The target is the antibiotic biosynthesis monooxygenase from Mycobacterium montefiorense.

Target sequence: MTVTVILELKFKPEEVGAGRELMGRTLQVTRGFEGNVRTDVLVNEDDEAHWLVYEIWESVEHDEAYRAFRAGEGKVTQLPPLLAAPPVKTRYTTTDI

Starting minibinder: VPEWVRELREQLRKKMSEEDVEEVVELMLRAIEAMAKAEGGGLSEEEEEIYYYEIMIYGFDPNNPEAVKEQLRALIKAAQ

This is the structural model for those sequences.
């Protein structure tokens, strides 16, 4: 069963350009990772520094394998210094509503 | 006390007991210290905040204090 992950990022205003470059490279890897159905970046219309990274994974296990990669070998150490607030990650399931 | 720690405590107090708040904060600081040691560095307040942001990328459910503690203990172990 697919799962949806939303990662909320708030960049320092002066770092938005660096954030775009870094996340462009980072998410190419994400989109090629086993089980990634799609990954989109949504930018708040009123605040270009406020992003949602919208991800769909084939399963919880695929999401967890990807996150383990990012906690280890795939760590993106350049991302945290660009942020103005702690990231927020939330995982959702789809219902038949 | 760094600002991010004070903010974390305020958010946790809304969701868990004072005892759990203090245990979670202690585990967070230990996790940050373990991560810094794994990279061979000392730890300034700015570096603490950066590691805190890194931990928060993985998700953090304050409505489940025991899961939070387990997650932080696992991070400490993984950083060894």
């Amino acid at each position: 069963m697919t799962v949806t992950v939303i990662l909320e990022l708030k960049f320092k205003p002066e770092e938005v350009g660096a954030g775009r470059e870094l996340m462009g490279r980072t998410l190419q890897v994400t989109r090629g990772f086993e089980g990634n159905v799609r990954t989109d970046v949504l930018v708040n219309e009123d605040d270009e520094a406020h992003w949602l990274v919208y991800e769909i994974w084939e399963s919880v296990e695929h999401d967890e394998a990807y996150r383990a990669f990012r906690a280890g070998e795939g760590k993106v150490t350049q991302l945290p210094p660009l942020l103005a607030a702690p990231p927020v990650k939330t995982r959702y399931t789809t219902t038949d509503i | 006390v760094p600002e991010w720690v004070r903010e974390l405590r305020e958010q946790l107090r809304k969701k868990m007991s004072e005892e759990d708040v203090e245990e979670v904060v202690e585990l967070m600081l230990r996790a940050i210290e373990a991560m810094a040691k794994a990279e061979g560095g000392g730890l300034s307040e700015e570096e603490e905040e950066i590691y805190y942001y890194e931990i928060m990328i993985y998700g953090f459910d304050p409505n489940n204090p025991e899961a939070v503690k387990e997650q932080l203990r696992a991070l400490i172990k993984a950083a060894q």

Every structure and binding outcome here is a computational prediction, and none comes from an assay.

## Trial 1: Positions 50 and 57

Q: What happens with I50L and I57L in the binder's third helix?

A: Computed binding goes up, and both changes carry forward. L50 adds the target's P80 to its contact with P81. L57 keeps the target's L79 and P87, gives up P80, and gains a backbone hydrogen bond to K89. Leucine branches farther from the backbone than isoleucine, which may improve the fit at either site.

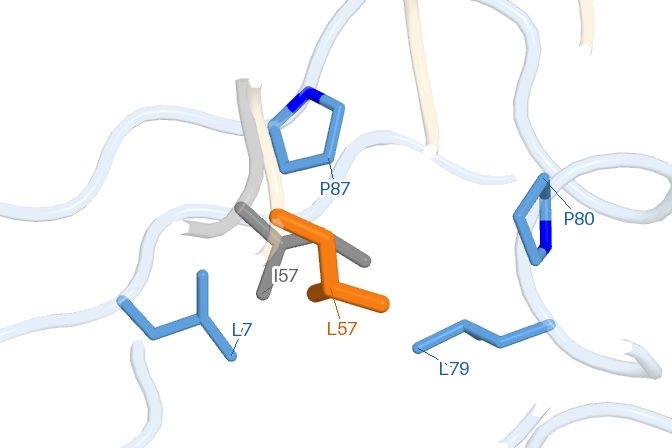
I57L near the target's L7, L79, P80 and P87, with the old side chain gray, the new one orange and target residues blue. Only one of the repeated predictions is pictured each time, with dashes for its possible hydrogen bonds; the text goes by what most predictions agree on, which may be fewer bonds.

## Trial 2: Positions 50, 52 and 57

Q: How does the binder fare with L50V, Y52W and L57I?

A: Computed binding goes down sharply. The model cannot place the binder reliably, so there are no new contacts to explain the drop.

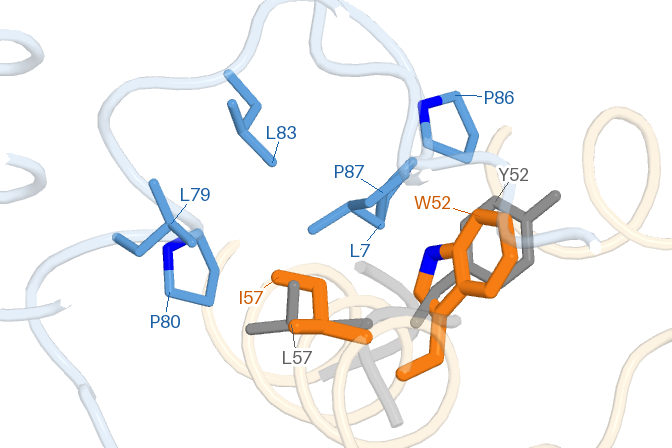
L57I and Y52W near the target's L79, P80, P86 and P87.

## Trial 3: Positions 52, 54 and 57

Q: What about Y52T, E54L and L57I?

A: Computed binding goes far down, with no trustworthy placement. The changes remove a ring beside the target's P86 and the charge paired with its K75, but their effects cannot be separated.

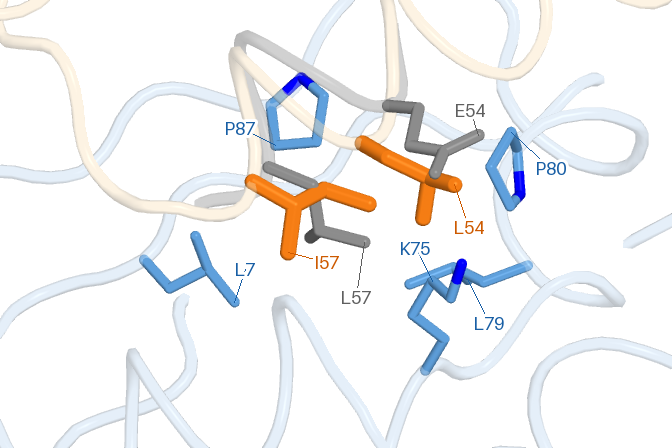
L57I and E54L near the target's K75, L79, P80 and P87.

## Trial 4: Positions 50, 56 and 57

Q: Where do L50F, M56Q and L57I lead?

A: Down goes computed binding, by a wide margin, and the binder's position is again uncertain. Trials 2 to 4 share L57I, but the starting design docks with I57, so isoleucine alone need not prevent docking.

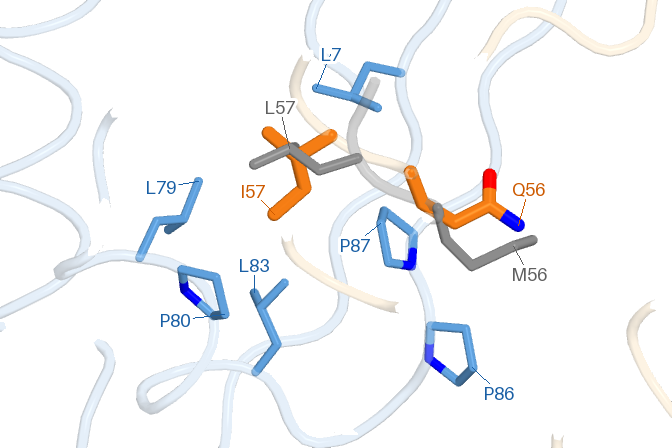
L57I and M56Q near the target's L79, P80, P86 and P87.

## Trial 5: Positions 54 and 58

Q: What do E54Q and Y58A do?

A: Computed binding goes up, giving a new running best. Neutral Q54 loses the salt bridge to the target's K75 but rests against K75 and P80. Y58 lay against the target's R70 and A71, whereas little A58 only grazes that area. Apparently neither that salt bridge nor that ring is essential.

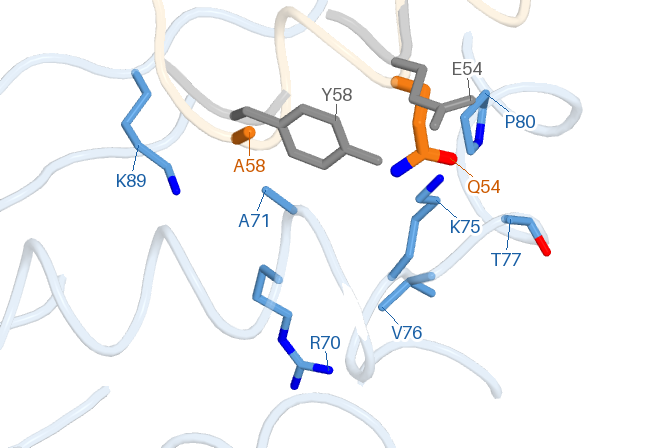
Y58A and E54Q near the target's R70, A71, K75 and P80.

## Trial 6: Positions 53 and 57

Q: How do Y53L and L57V play out?

A: They send computed binding steeply down, leaving no dependable model of the complex. Y53 covered the target's P80, L83 and A85 to P87, while L57 reached L7 and L79. Shrinking both may leave this nonpolar patch poorly filled.

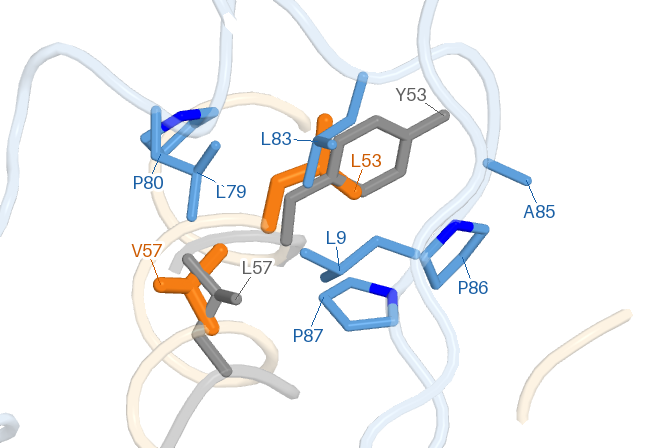
L57V and Y53L near the target's L79, P80, L83 and P87.

## Trial 7: Positions 52, 58 and 60

Q: What follows from Y52F, A58D and F60P?

A: Computed binding goes up, and all three stay. F52 still meets the target's P86 without the hydroxyl. D58 touches the target's A71 and forms a salt bridge with K75, a plausible source of the gain. P60, in a binder loop, makes no lasting contact. Elsewhere, the binder's K15 gains hydrogen bonds to the target's T90 and K89 backbone.

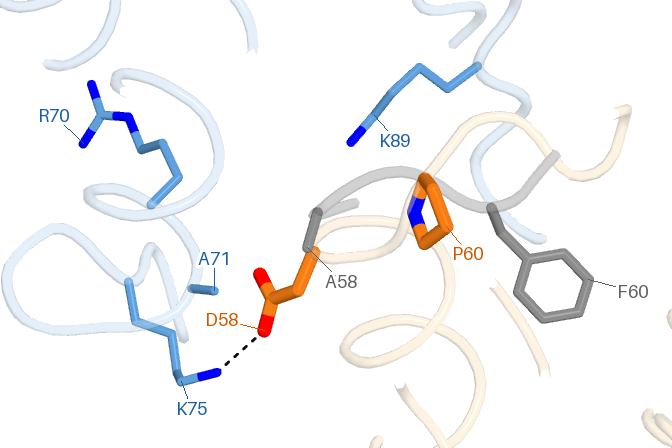
A58D and F60P near the target's R70, A71, K75 and K89.

## Trial 8: Positions 50 and 56

Q: What is the effect of L50V with M56Q?

A: Computed binding goes down a long way. The shorter V50 keeps the target's P81 but loses P80. Q56 brings a polar amide against the target's nonpolar P87, which M56 only brushed. Either could be costly, and the binder's K15 also loses its bond to the target's K89.

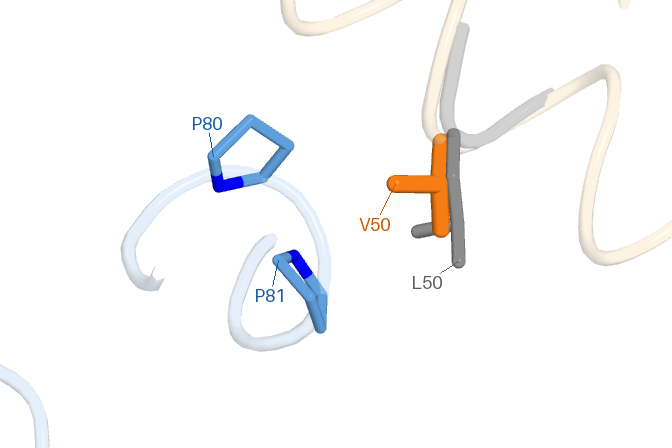
L50V near the target's P80 and P81.

## Trial 9: Positions 1, 7 and 15

Q: What comes of V1S, E7Q and K15R, at the binder's tip and first helix?

A: Computed binding goes up, making this the running best. Position 1 stays off the target, and Q7 touches the target's P86 as E7 did. R15 loses lysine's hydrogen bonds to the target's K89 and T90 and just skims V88. These contacts do not explain the gain.

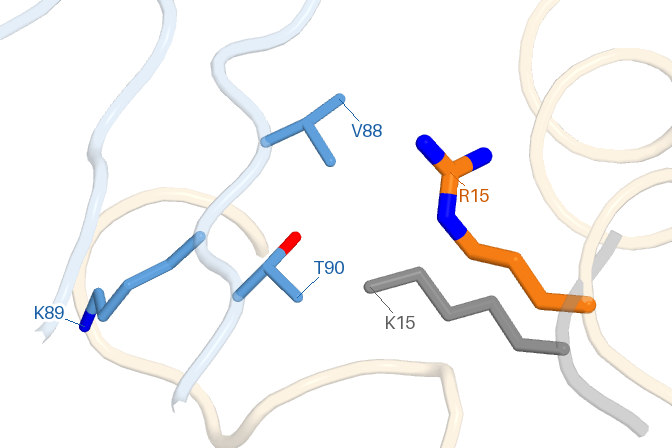
K15R near the target's V88, K89 and T90.

## Trial 10: Positions 58 and 62

Q: How does the design respond to D58N and P62G?

A: Computed binding goes down. Uncharged N58 loses the salt bridge to the target's K75 and shifts from A71 to R70. G62 gives up proline's faint contacts and may loosen the binder's loop. The binder's L57 and G59 also lose their backbone hydrogen bonds to the target's K89.

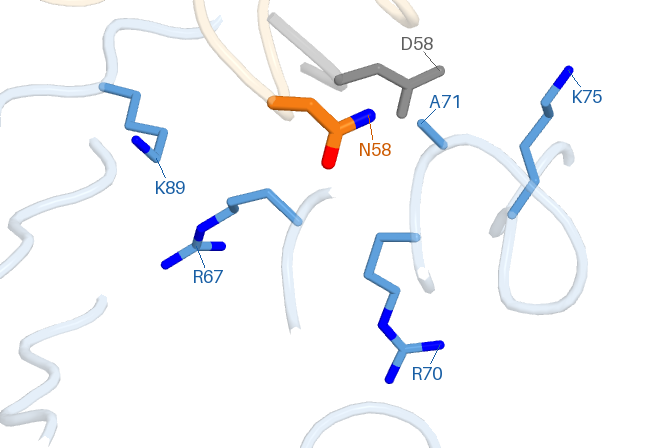
D58N near the target's R70, A71, K75 and K89.

## Trial 11: Positions 53 and 57

Q: What if Y53F is paired with L57V?

A: The pair takes computed binding down. F53 keeps all of tyrosine's contacts, while the shorter V57 holds the target's L7 and P87 but no longer reaches L79. That gap is the likelier cause.

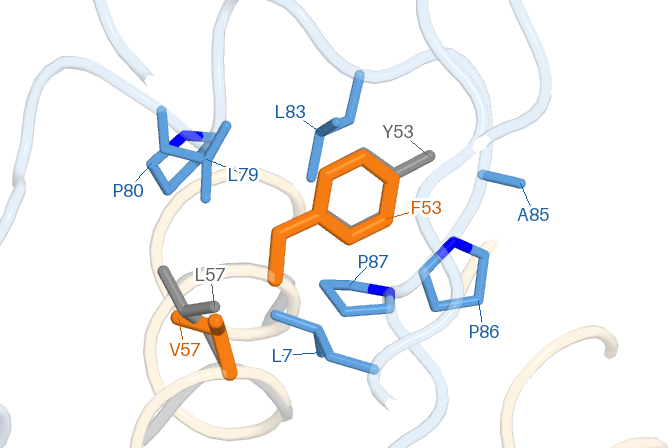
Y53F and L57V near the target's L7, L79, L83 and P87.

## Trial 12: Positions 54 and 58

Q: What do Q54Y and D58G bring?

A: Computed binding goes down heavily. Y54 leaves the target's K75 for V76 and T77, hydrogen bonding to the T77 backbone. G58 has no side chain to pair with K75 and may weaken the helix. The binder's L57 also loses its bond to the target's K89.

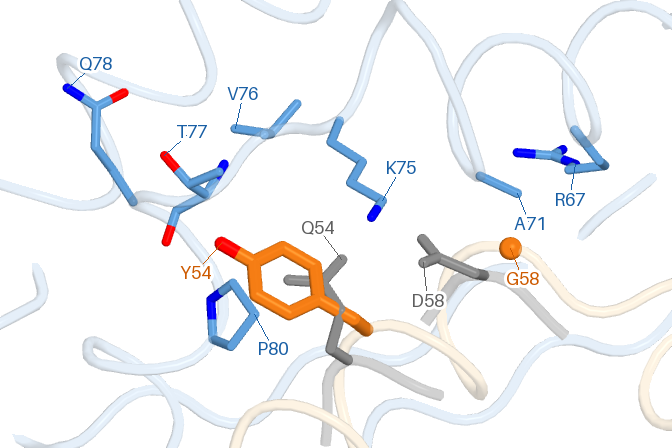
Q54Y and D58G near the target's A71, K75, V76 and T77.

## Trial 13: Positions 58 and 62

Q: How about D58Y with P62L?

A: Computed binding goes well down, a large loss. Y58 lies against the target's R70 instead of A71 and K75, and L62 finds no steady partner. As in trial 10, the salt bridge and the backbone bonds to the target's K89 disappear together, and either loss may matter.

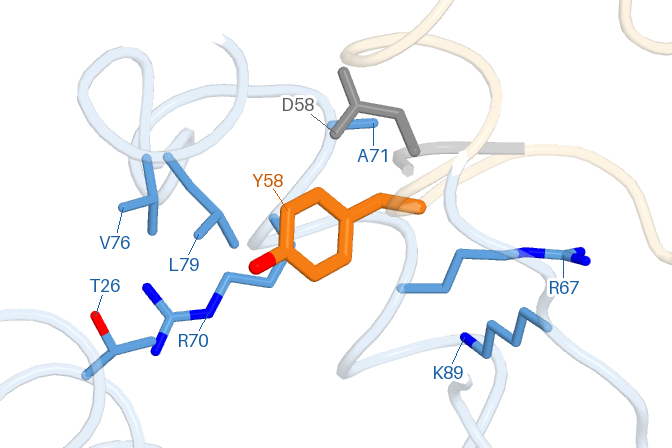
D58Y near the target's R67, R70, A71 and K89.

## Trial 14: Positions 53 and 58

Q: What happens with Y53R and D58Y?

A: Computed binding goes down drastically, and no reliable docking emerges. Arginine probably suits the nonpolar patch under Y53 poorly, and tyrosine cannot replace the charge that D58 offers the target's K75.

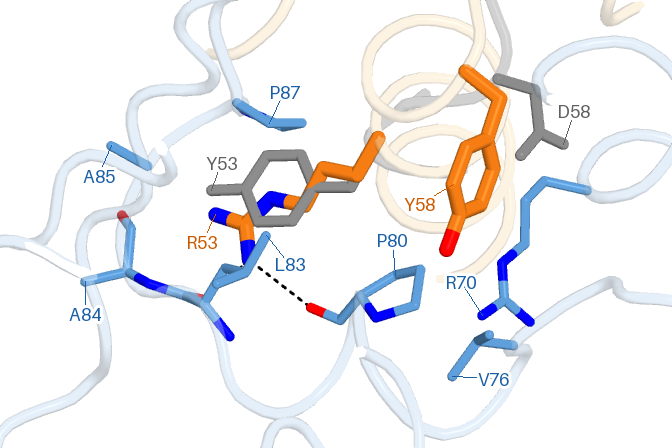
Y53R and D58Y near the target's R70, P80, L83 and P87.

## Trial 15: Positions 11 and 53

Q: Where do Q11L and Y53F leave the binder?

A: Computed binding goes up, and both join the running best. L11, in the first helix, adds the target's P86 to its contact with V88, a nonpolar surface that should suit leucine. F53 keeps tyrosine's contacts and adds the target's A84. Neither is tested alone, but this result strengthens the suspicion against L57V in trial 11.

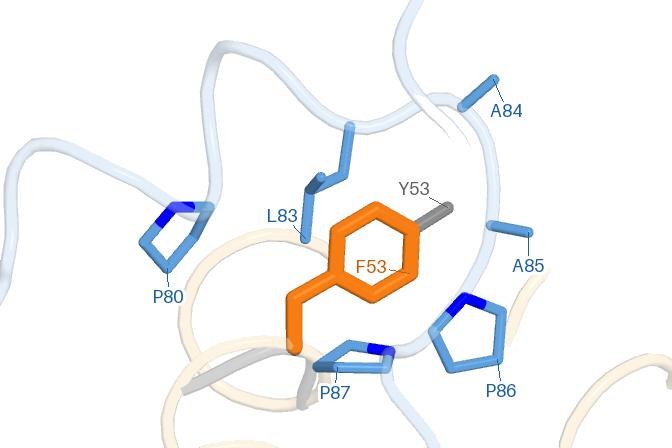
Y53F near the target's P80, L83, A84, A85, P86 and P87.

## Trial 16: Positions 52, 53 and 60

Q: What do F52W, F53I and P60D do together?

A: Computed binding goes down sharply. W52 still meets the target's P86, and D60 gains a salt bridge to its R67. However, I53 retains only the target's P80 and P87, uncovering L83 through P86. That lost coverage may outweigh the new charge pair.

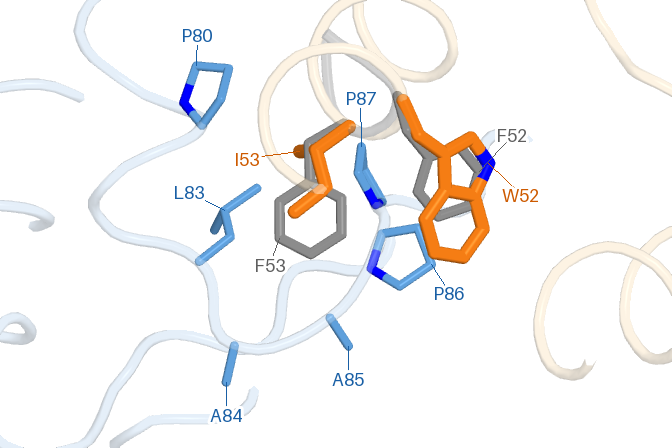
F53I and F52W near the target's P80, L83, P86 and P87.

## Trial 17: Positions 53 and 58

Q: What is the result of F53M and D58T?

A: Computed binding goes down. Flexible M53 loses the target's L83, A84 and P87, suggesting it covers less than a flat ring does. T58 touches the target's R70 and A71 but forms no salt bridge with K75.

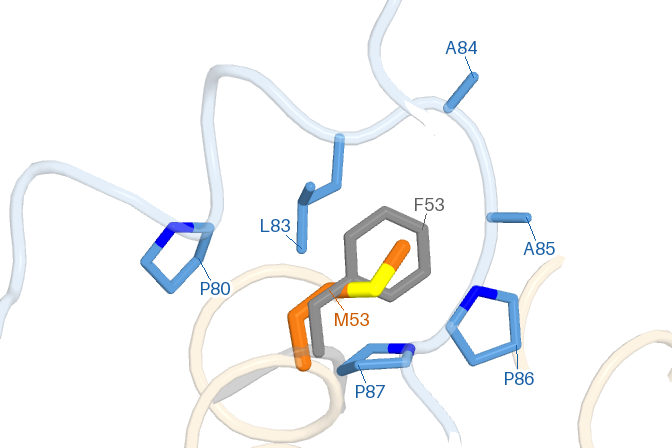
F53M near the target's P80, L83, A84 and P87.

## What this target wants

The best design overall comes from trial 15, with computed binding far above the start.

Final sequence: SPEWVRQLRELLRKRMSEEDVEEVVELMLRAIEAMAKAEGGGLSEEEEELYFFQIMLDGPDPNNPEAVKEQLRALIKAAQ

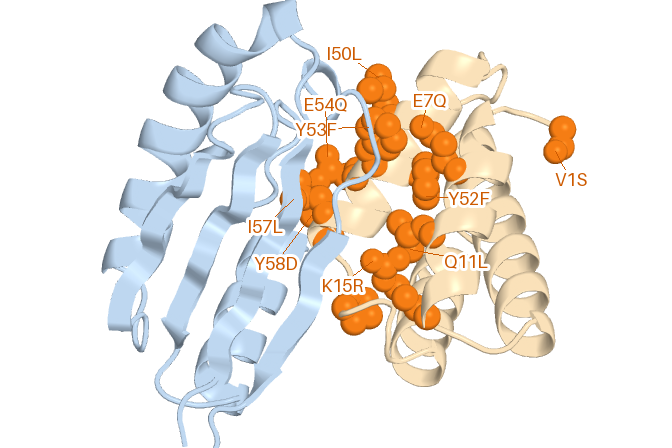
The final complex, with the target pale blue, the binder pale orange and side chains that differ from the start as orange spheres.

The predictions favor a nonpolar face on the binder's third helix, laid over the target's proline-rich stretch from L79 to P87. Its center is an aromatic ring at binder position 53, either phenylalanine or tyrosine. Leucines at 50 and 57 flank it, reaching the target's P80 and P81 on one side and L7, L79 and P87 on the other. The binder's F52, M56 and L11 extend the cover over the target's P86 to V88.

At the polar edge, they favor the binder's Q54 and a negative D58 beside the target's K75. They also favor hydrogen bonds from the binder's L57 and G59 backbone to the target's K89, and from its D61 to the target's R91 backbone, with P62 retained in that loop.

Changes always came in groups, so single-position preferences are inferences. Still, the predictions argue against losing the ring at binder position 53, using valine at 50 or valine or isoleucine at 57, and removing the charge at 58.